# Substitutions in a nanobody designed against a Roadblock/LAMTOR2 domain protein

The starting design was a nanobody (VHH) modelled against a helical face of a Roadblock/LAMTOR2 domain-containing protein from Neisseriaceae. All structures and changes in binding described here were computed, not measured. Residues are numbered sequentially along each chain, without an antibody numbering scheme.

Target sequence: MDSNVRMIELTLQDLNASSSDITASALISSDGLPIATALPHDVIADRVGGMTAALLALGNRATRELRCGTMSQVTVQGDDGLIVLVQASPESLLIITAKHEAKLGLILLSARQAVKQMSEWIEE

Starting nanobody: QLQLVESGGGLVQAGGSLRLSCTASGSYSGPGWFRQGPGKEREFVAYINGGGSIIYYADSVKGRFTISRDNAKNTLYLQMNSLKSEDTAVYYCAAHDLEADYRLVWGKGTRVTVSS

The nanobody covered two helical stretches of the target. Along the N-terminal stretch, its Phe44 lay against target Met7, Tyr47 against Leu10, and Ile54 against Gln13 and Asp14. Binder Asn49 hydrogen-bonded to Asp14, and Tyr56 to Arg6. Along the C-terminal stretch, binder Asp101 formed a salt bridge with target Lys116, Tyr102 hydrogen-bonded to Gln113, and His96 rested on Gln117. Binder Leu104 and Trp106 met target Trp121, while Phe34 reached both Met7 and Trp121. Each trial was compared with the incumbent, the best design up to that point.

Trial 1. The substitution Y56E was predicted to be harmful. Binder Tyr56 had hydrogen-bonded to target Arg6 and lain against both Arg6 and Leu10, whereas the variant could not be placed reliably on the target. Glutamate can pair with arginine, but here its charge apparently did not make up for the reach and surface of the aromatic ring.

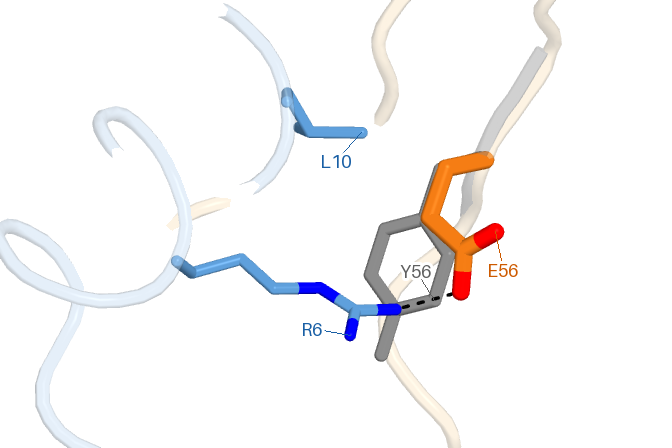
Y56E beside target Arg6 and Leu10, with the old side chain in gray, the new one in orange and target residues in blue. Each close-up shows one of several predicted models, with close polar atoms joined by dashes; the discussion ignores those that don't recur across predictions.

Trial 2. Together, N49K and I54V were predicted to be very harmful. Binder Asn49 had hydrogen-bonded to target Asp14, and Ile54 had covered Gln13 and Asp14. No dependable complex emerged for the variant. Lysine may have been too long for the site despite its complementary charge, or valine too short to preserve the packing, but the two effects could not be separated.

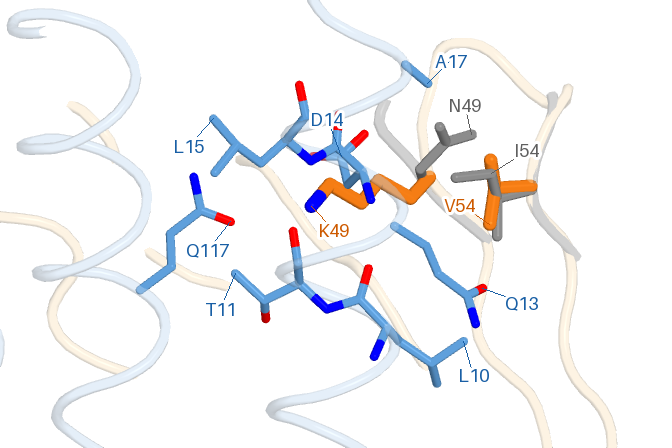
N49K and I54V laid onto the earlier design's pose, near target residues including Leu10, Gln13 and Asp14.

Trial 3. D101Y was also strongly harmful in the prediction. It removed the salt bridge between binder Asp101 and target Lys116 and left the nanobody's position uncertain. Tyrosine is bulky and neutral, so the loss of a negative partner for the lysine was a likely cause. The starting design remained the incumbent.

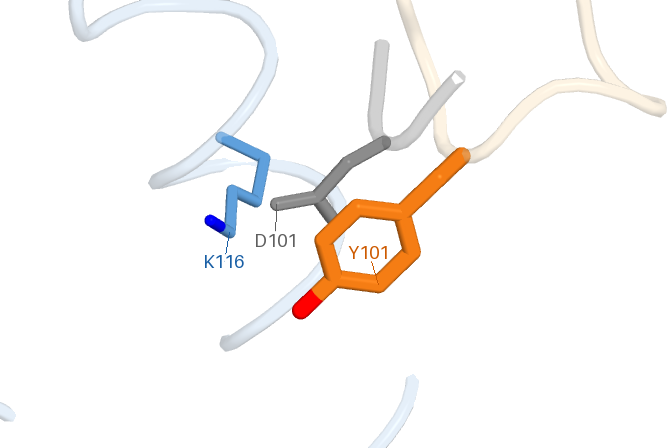
D101Y next to target Lys116.

Trial 4. The pair G50D and R103K was predicted to be very helpful, and both substitutions were carried forward. Binder position 50 had no persistent contact with the target as either glycine or aspartate. Arg103 had none either, and Lys103 only grazed target Glu120. Elsewhere, binder Phe44 gained contact with target Arg6, and the backbone of Leu104 gained a hydrogen bond to Glu120. The nanobody may have settled more closely on the helices, but the contacts of the substituted residues did not explain the gain, and neither could be credited alone.

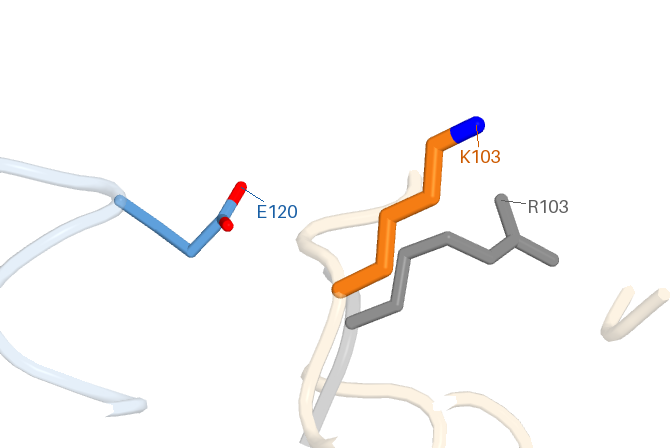
R103K next to target Glu120.

Trial 5. L104K was predicted to be helpful and joined the incumbent. Like the leucine before it, binder Lys104 lay against target Glu120 and Trp121 and hydrogen-bonded to Glu120 through its own backbone. It added a hydrogen bond to the backbone of Glu120 and a salt bridge with target Glu124. Lysine probably suited this acidic patch because its hydrocarbon stem preserved the packing while its amino group reached polar partners.

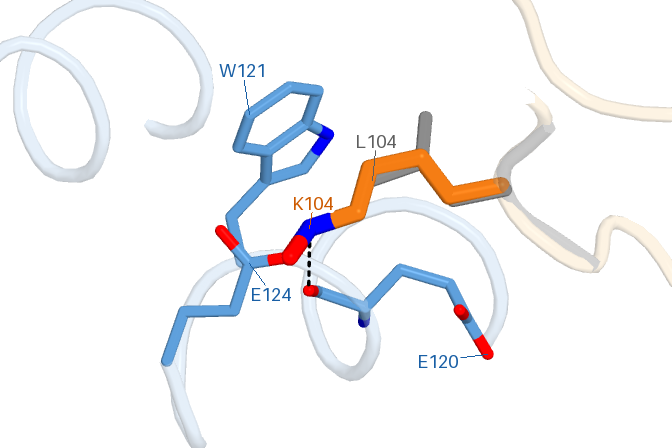
L104K among target Glu120, Trp121 and Glu124.

Trial 6. A harmful effect was predicted for N49H. Binder His49 touched target Asp14 but lacked the hydrogen bond that asparagine had made, and binder Ile54 lost its contact with Asp14. A new hydrogen bond from binder Ser29 to target Gln117 did not compensate. The compact amide seemed to fit beside the aspartate better than the larger ring.

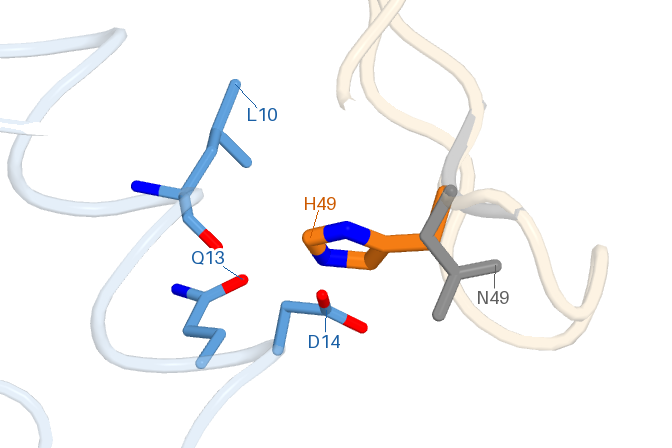
N49H near target Leu10, Gln13 and Asp14.

Trial 7. D101T was predicted to be severely harmful. The salt bridge from binder Asp101 to target Lys116 was removed, and the variant had no convincing placement. Threonine is close to aspartate in size but uncharged, which suggested that the result with tyrosine had reflected lost charge and not merely added bulk.

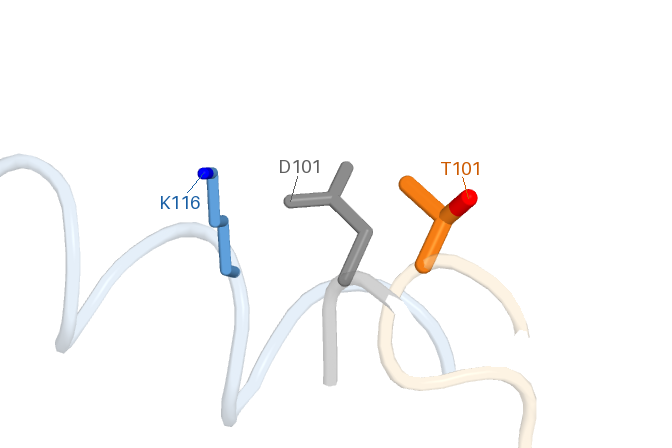
D101T beside target Lys116.

Trial 8. H96L came out as very harmful in the prediction. In the incumbent, binder His96 sat against target Gln117, Glu120 and Trp121 and hydrogen-bonded to Trp121. Leucine touched the same residues without that bond. Filling the space was apparently not enough, and the polarity or flat shape of histidine probably mattered.

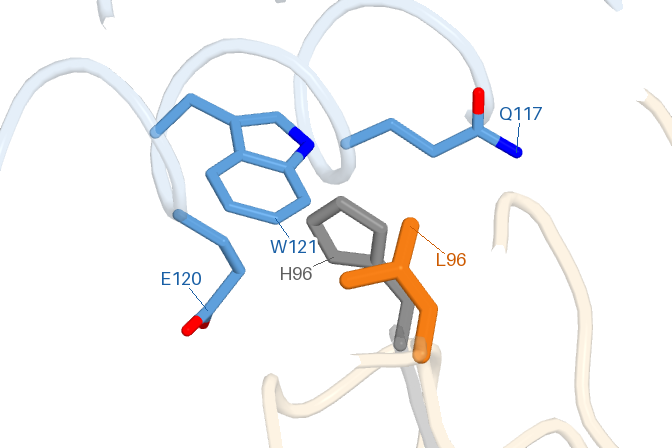
H96L among target Gln117, Glu120 and Trp121.

Trial 9. L98V was predicted to be helpful and was retained. Neither leucine nor valine at this binder position made lasting contact with the target. The hydrogen bond from binder Tyr102 to target Gln113, present at the start but since lost, reappeared. The beta-branched valine may have influenced the shape of the loop carrying Tyr102, although no direct contact accounted for the gain.

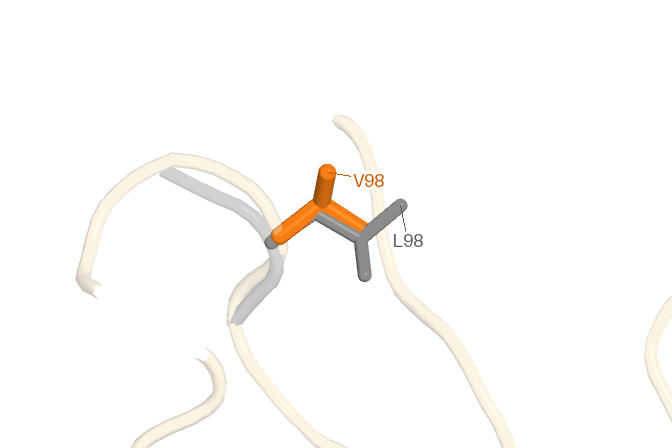
L98V, with no target residue close enough to be drawn.

Trial 10. Y102Q was predicted to be harmless, with no clear change either way, so the incumbent kept its tyrosine. Binder Gln102 lay against target Gln113, Lys116 and Gln117 as Tyr102 had, but its hydrogen bond went to Gln117 instead of Gln113. Binder Ser29 also gained a hydrogen bond to Gln117. An aromatic ring seemed dispensable on this polar surface when another side chain could both cover it and hydrogen-bond to it.

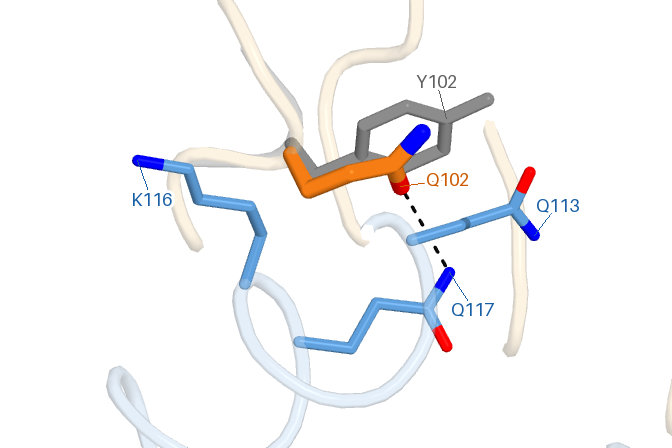
Y102Q against target Gln113, Lys116 and Gln117.

Trial 11. Combining Y47A with K103H was predicted to be very harmful. Binder Tyr47 had covered target Met7 and Leu10, while Lys103 had only brushed Glu120. The variant gave no trustworthy binding geometry. Removing a large ring from a hydrophobic patch was the more plausible cause, but this trial did not isolate it.

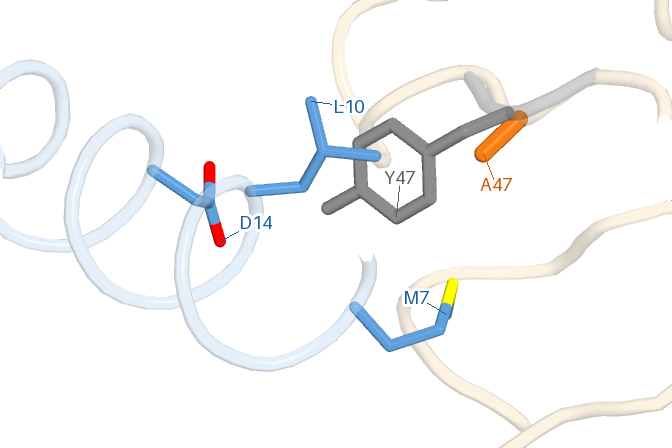
Y47A laid onto the earlier design's pose, with target Met7, Leu10 and Asp14.

Trial 12. For D101G, the predicted effect was strongly harmful. Binder Gly101 kept only a marginal contact with target Lys116, in place of aspartate's packing and salt bridge. Glycine may also have loosened the loop, but the missing negative charge was the feature it shared with threonine and tyrosine.

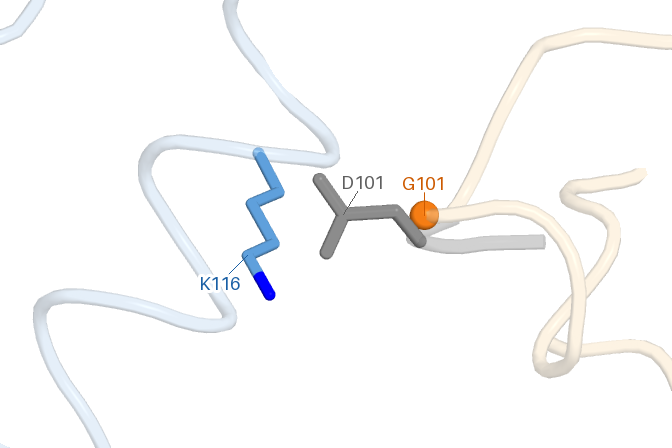
D101G near target Lys116.

Trial 13. D101Y, now made in the current incumbent, was again predicted to be very harmful. Without the pairing of binder Asp101 and target Lys116, the complex once more could not be modelled with confidence. The substitutions accepted since trial 3 had evidently not relieved the dependence on this aspartate.

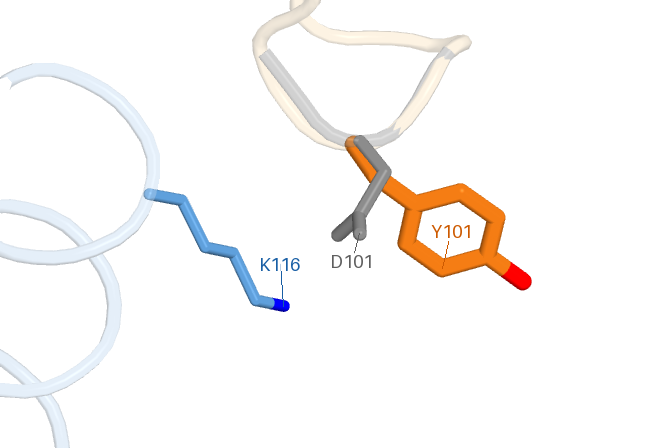
D101Y laid onto the earlier design's pose, beside target Lys116.

Trial 14. H96F was predicted to be harmful. Binder Phe96 kept the contacts with target Gln117, Glu120 and Trp121 but not the hydrogen bond to Trp121, and binder Tyr102 lost its bond to target Gln113. The penalty was milder than that of leucine, though against a different incumbent. A flat ring may therefore have reproduced part of histidine's role, with the rest depending on its ring nitrogens.

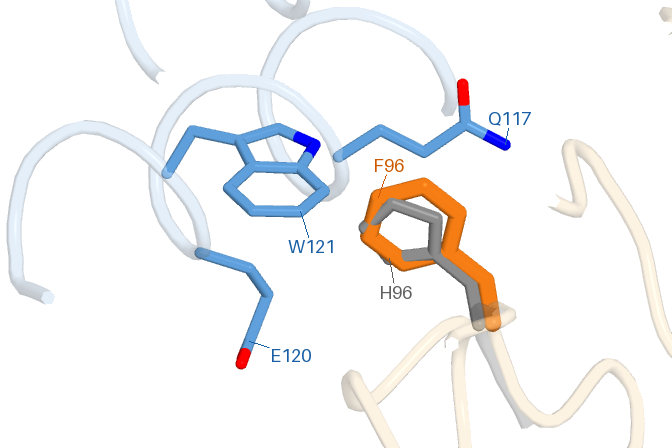
H96F among target Gln117, Glu120 and Trp121.

Trial 15. Y47N was computed to be severely harmful. The ring of binder Tyr47 had rested on target Met7 and Leu10, and with asparagine the nanobody found no reliable seat. A short polar amide was probably a poor cover for these nonpolar side chains. Unlike trial 11, this result could be assigned to position 47 alone.

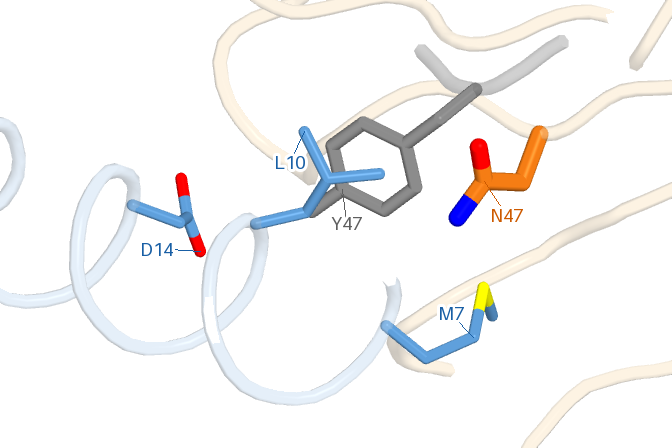
Y47N near target Met7, Leu10 and Asp14.

Trial 16. Y47I was likewise predicted to be very harmful. Although isoleucine is hydrophobic, it yielded no credible replacement for the arrangement of binder Tyr47 over target Met7 and Leu10. The position appeared to need something more specific to tyrosine, such as its length or broad aromatic face.

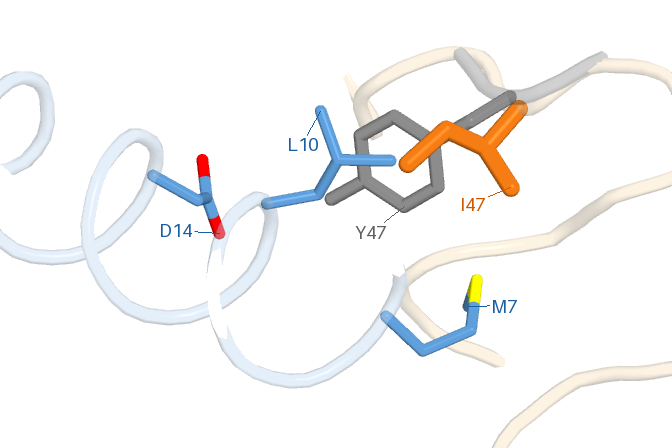
Y47I laid onto the earlier design's pose, with target Met7, Leu10 and Asp14.

Trial 17. Y56E and K104R were jointly predicted to be very harmful. Binder Tyr56 had engaged target Arg6 and Leu10, and Lys104 had engaged Glu120 and Trp121. The variant's placement was too uncertain for new contacts to be assigned. Y56E had been harmful alone in trial 1 and probably contributed, so the effect of arginine at position 104 remained unresolved.

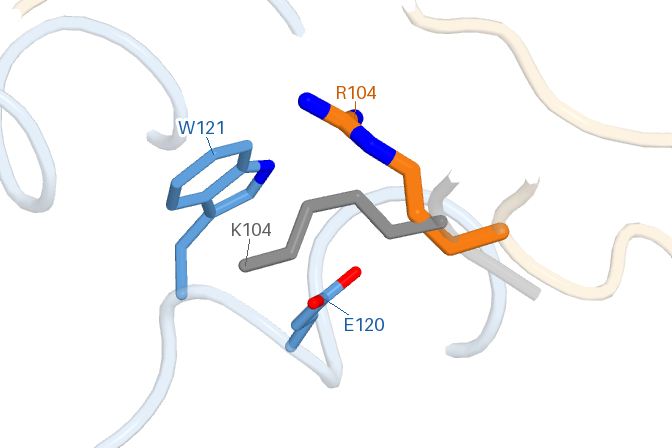
K104R beside target Glu120 and Trp121.

Trial 18. A strongly harmful effect was predicted for K104F. Binder Phe104 still lay against target Glu120 and Trp121 but lost the hydrogen bonding to Glu120, including the backbone bond that leucine had also made. Binder Phe44 lost its hold on target Ser3, and Asn49 its packing against Asp14. New hydrogen bonds from binder Ser29 and His96 to target Gln117 did not offset these losses. The rigid ring may have shifted the nanobody across the site.

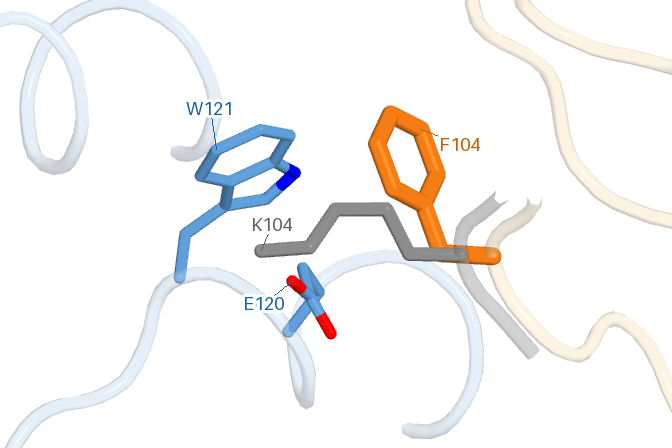
K104F beside target Glu120 and Trp121.

The best design overall was the incumbent from trial 9, which carried G50D, L98V, R103K and L104K. It was predicted to bind far better than the starting design, and its interface was modelled with confidence.

Final nanobody: QLQLVESGGGLVQAGGSLRLSCTASGSYSGPGWFRQGPGKEREFVAYINDGGSIIYYADSVKGRFTISRDNAKNTLYLQMNSLKSEDTAVYYCAAHDVEADYKKVWGKGTRVTVSS

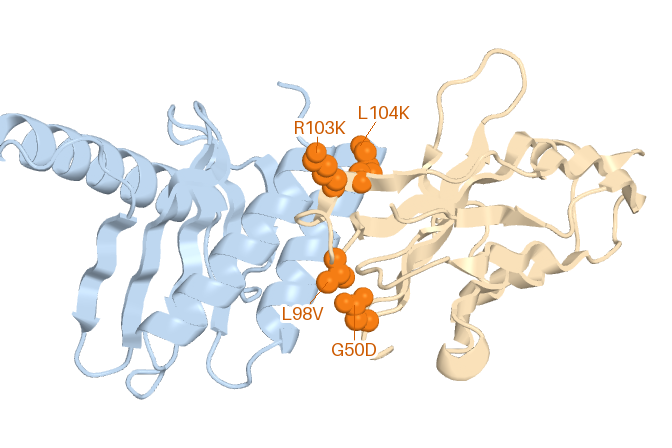
The whole final complex, with the target in pale blue, the binder in pale orange and the side chains that differ from the start as orange spheres.

On the target's N-terminal helix, the predictions favored aromatic cover for Arg6, Met7 and Leu10, supplied by binder Phe34, Phe44, Tyr47 and Tyr56. They disfavored asparagine or isoleucine at position 47 and glutamate at 56. Beside target Asp14, they preferred a compact hydrogen-bonding asparagine at binder position 49 to histidine. Binder Phe34, Phe44 and Trp106 were never varied, and Ile54 never alone, so their roles were inferred only from contacts.

On the C-terminal helix, the predictions favored a negative charge at binder position 101 opposite target Lys116, where every neutral replacement tried was very harmful. At binder position 96 they favored histidine, which both packed and hydrogen-bonded to target Trp121, over nonpolar residues. At 104 they favored lysine over leucine and especially phenylalanine. Its hydrogen bonds with target Glu120 persisted in the final design, whereas its salt bridge with Glu124 did not. Binder position 102 accepted either tyrosine or glutamine. Finally, the predictions favored Val98 and the combination of Asp50 with Lys103, suggesting that binder residues with little or no target contact can still affect how the interface fits.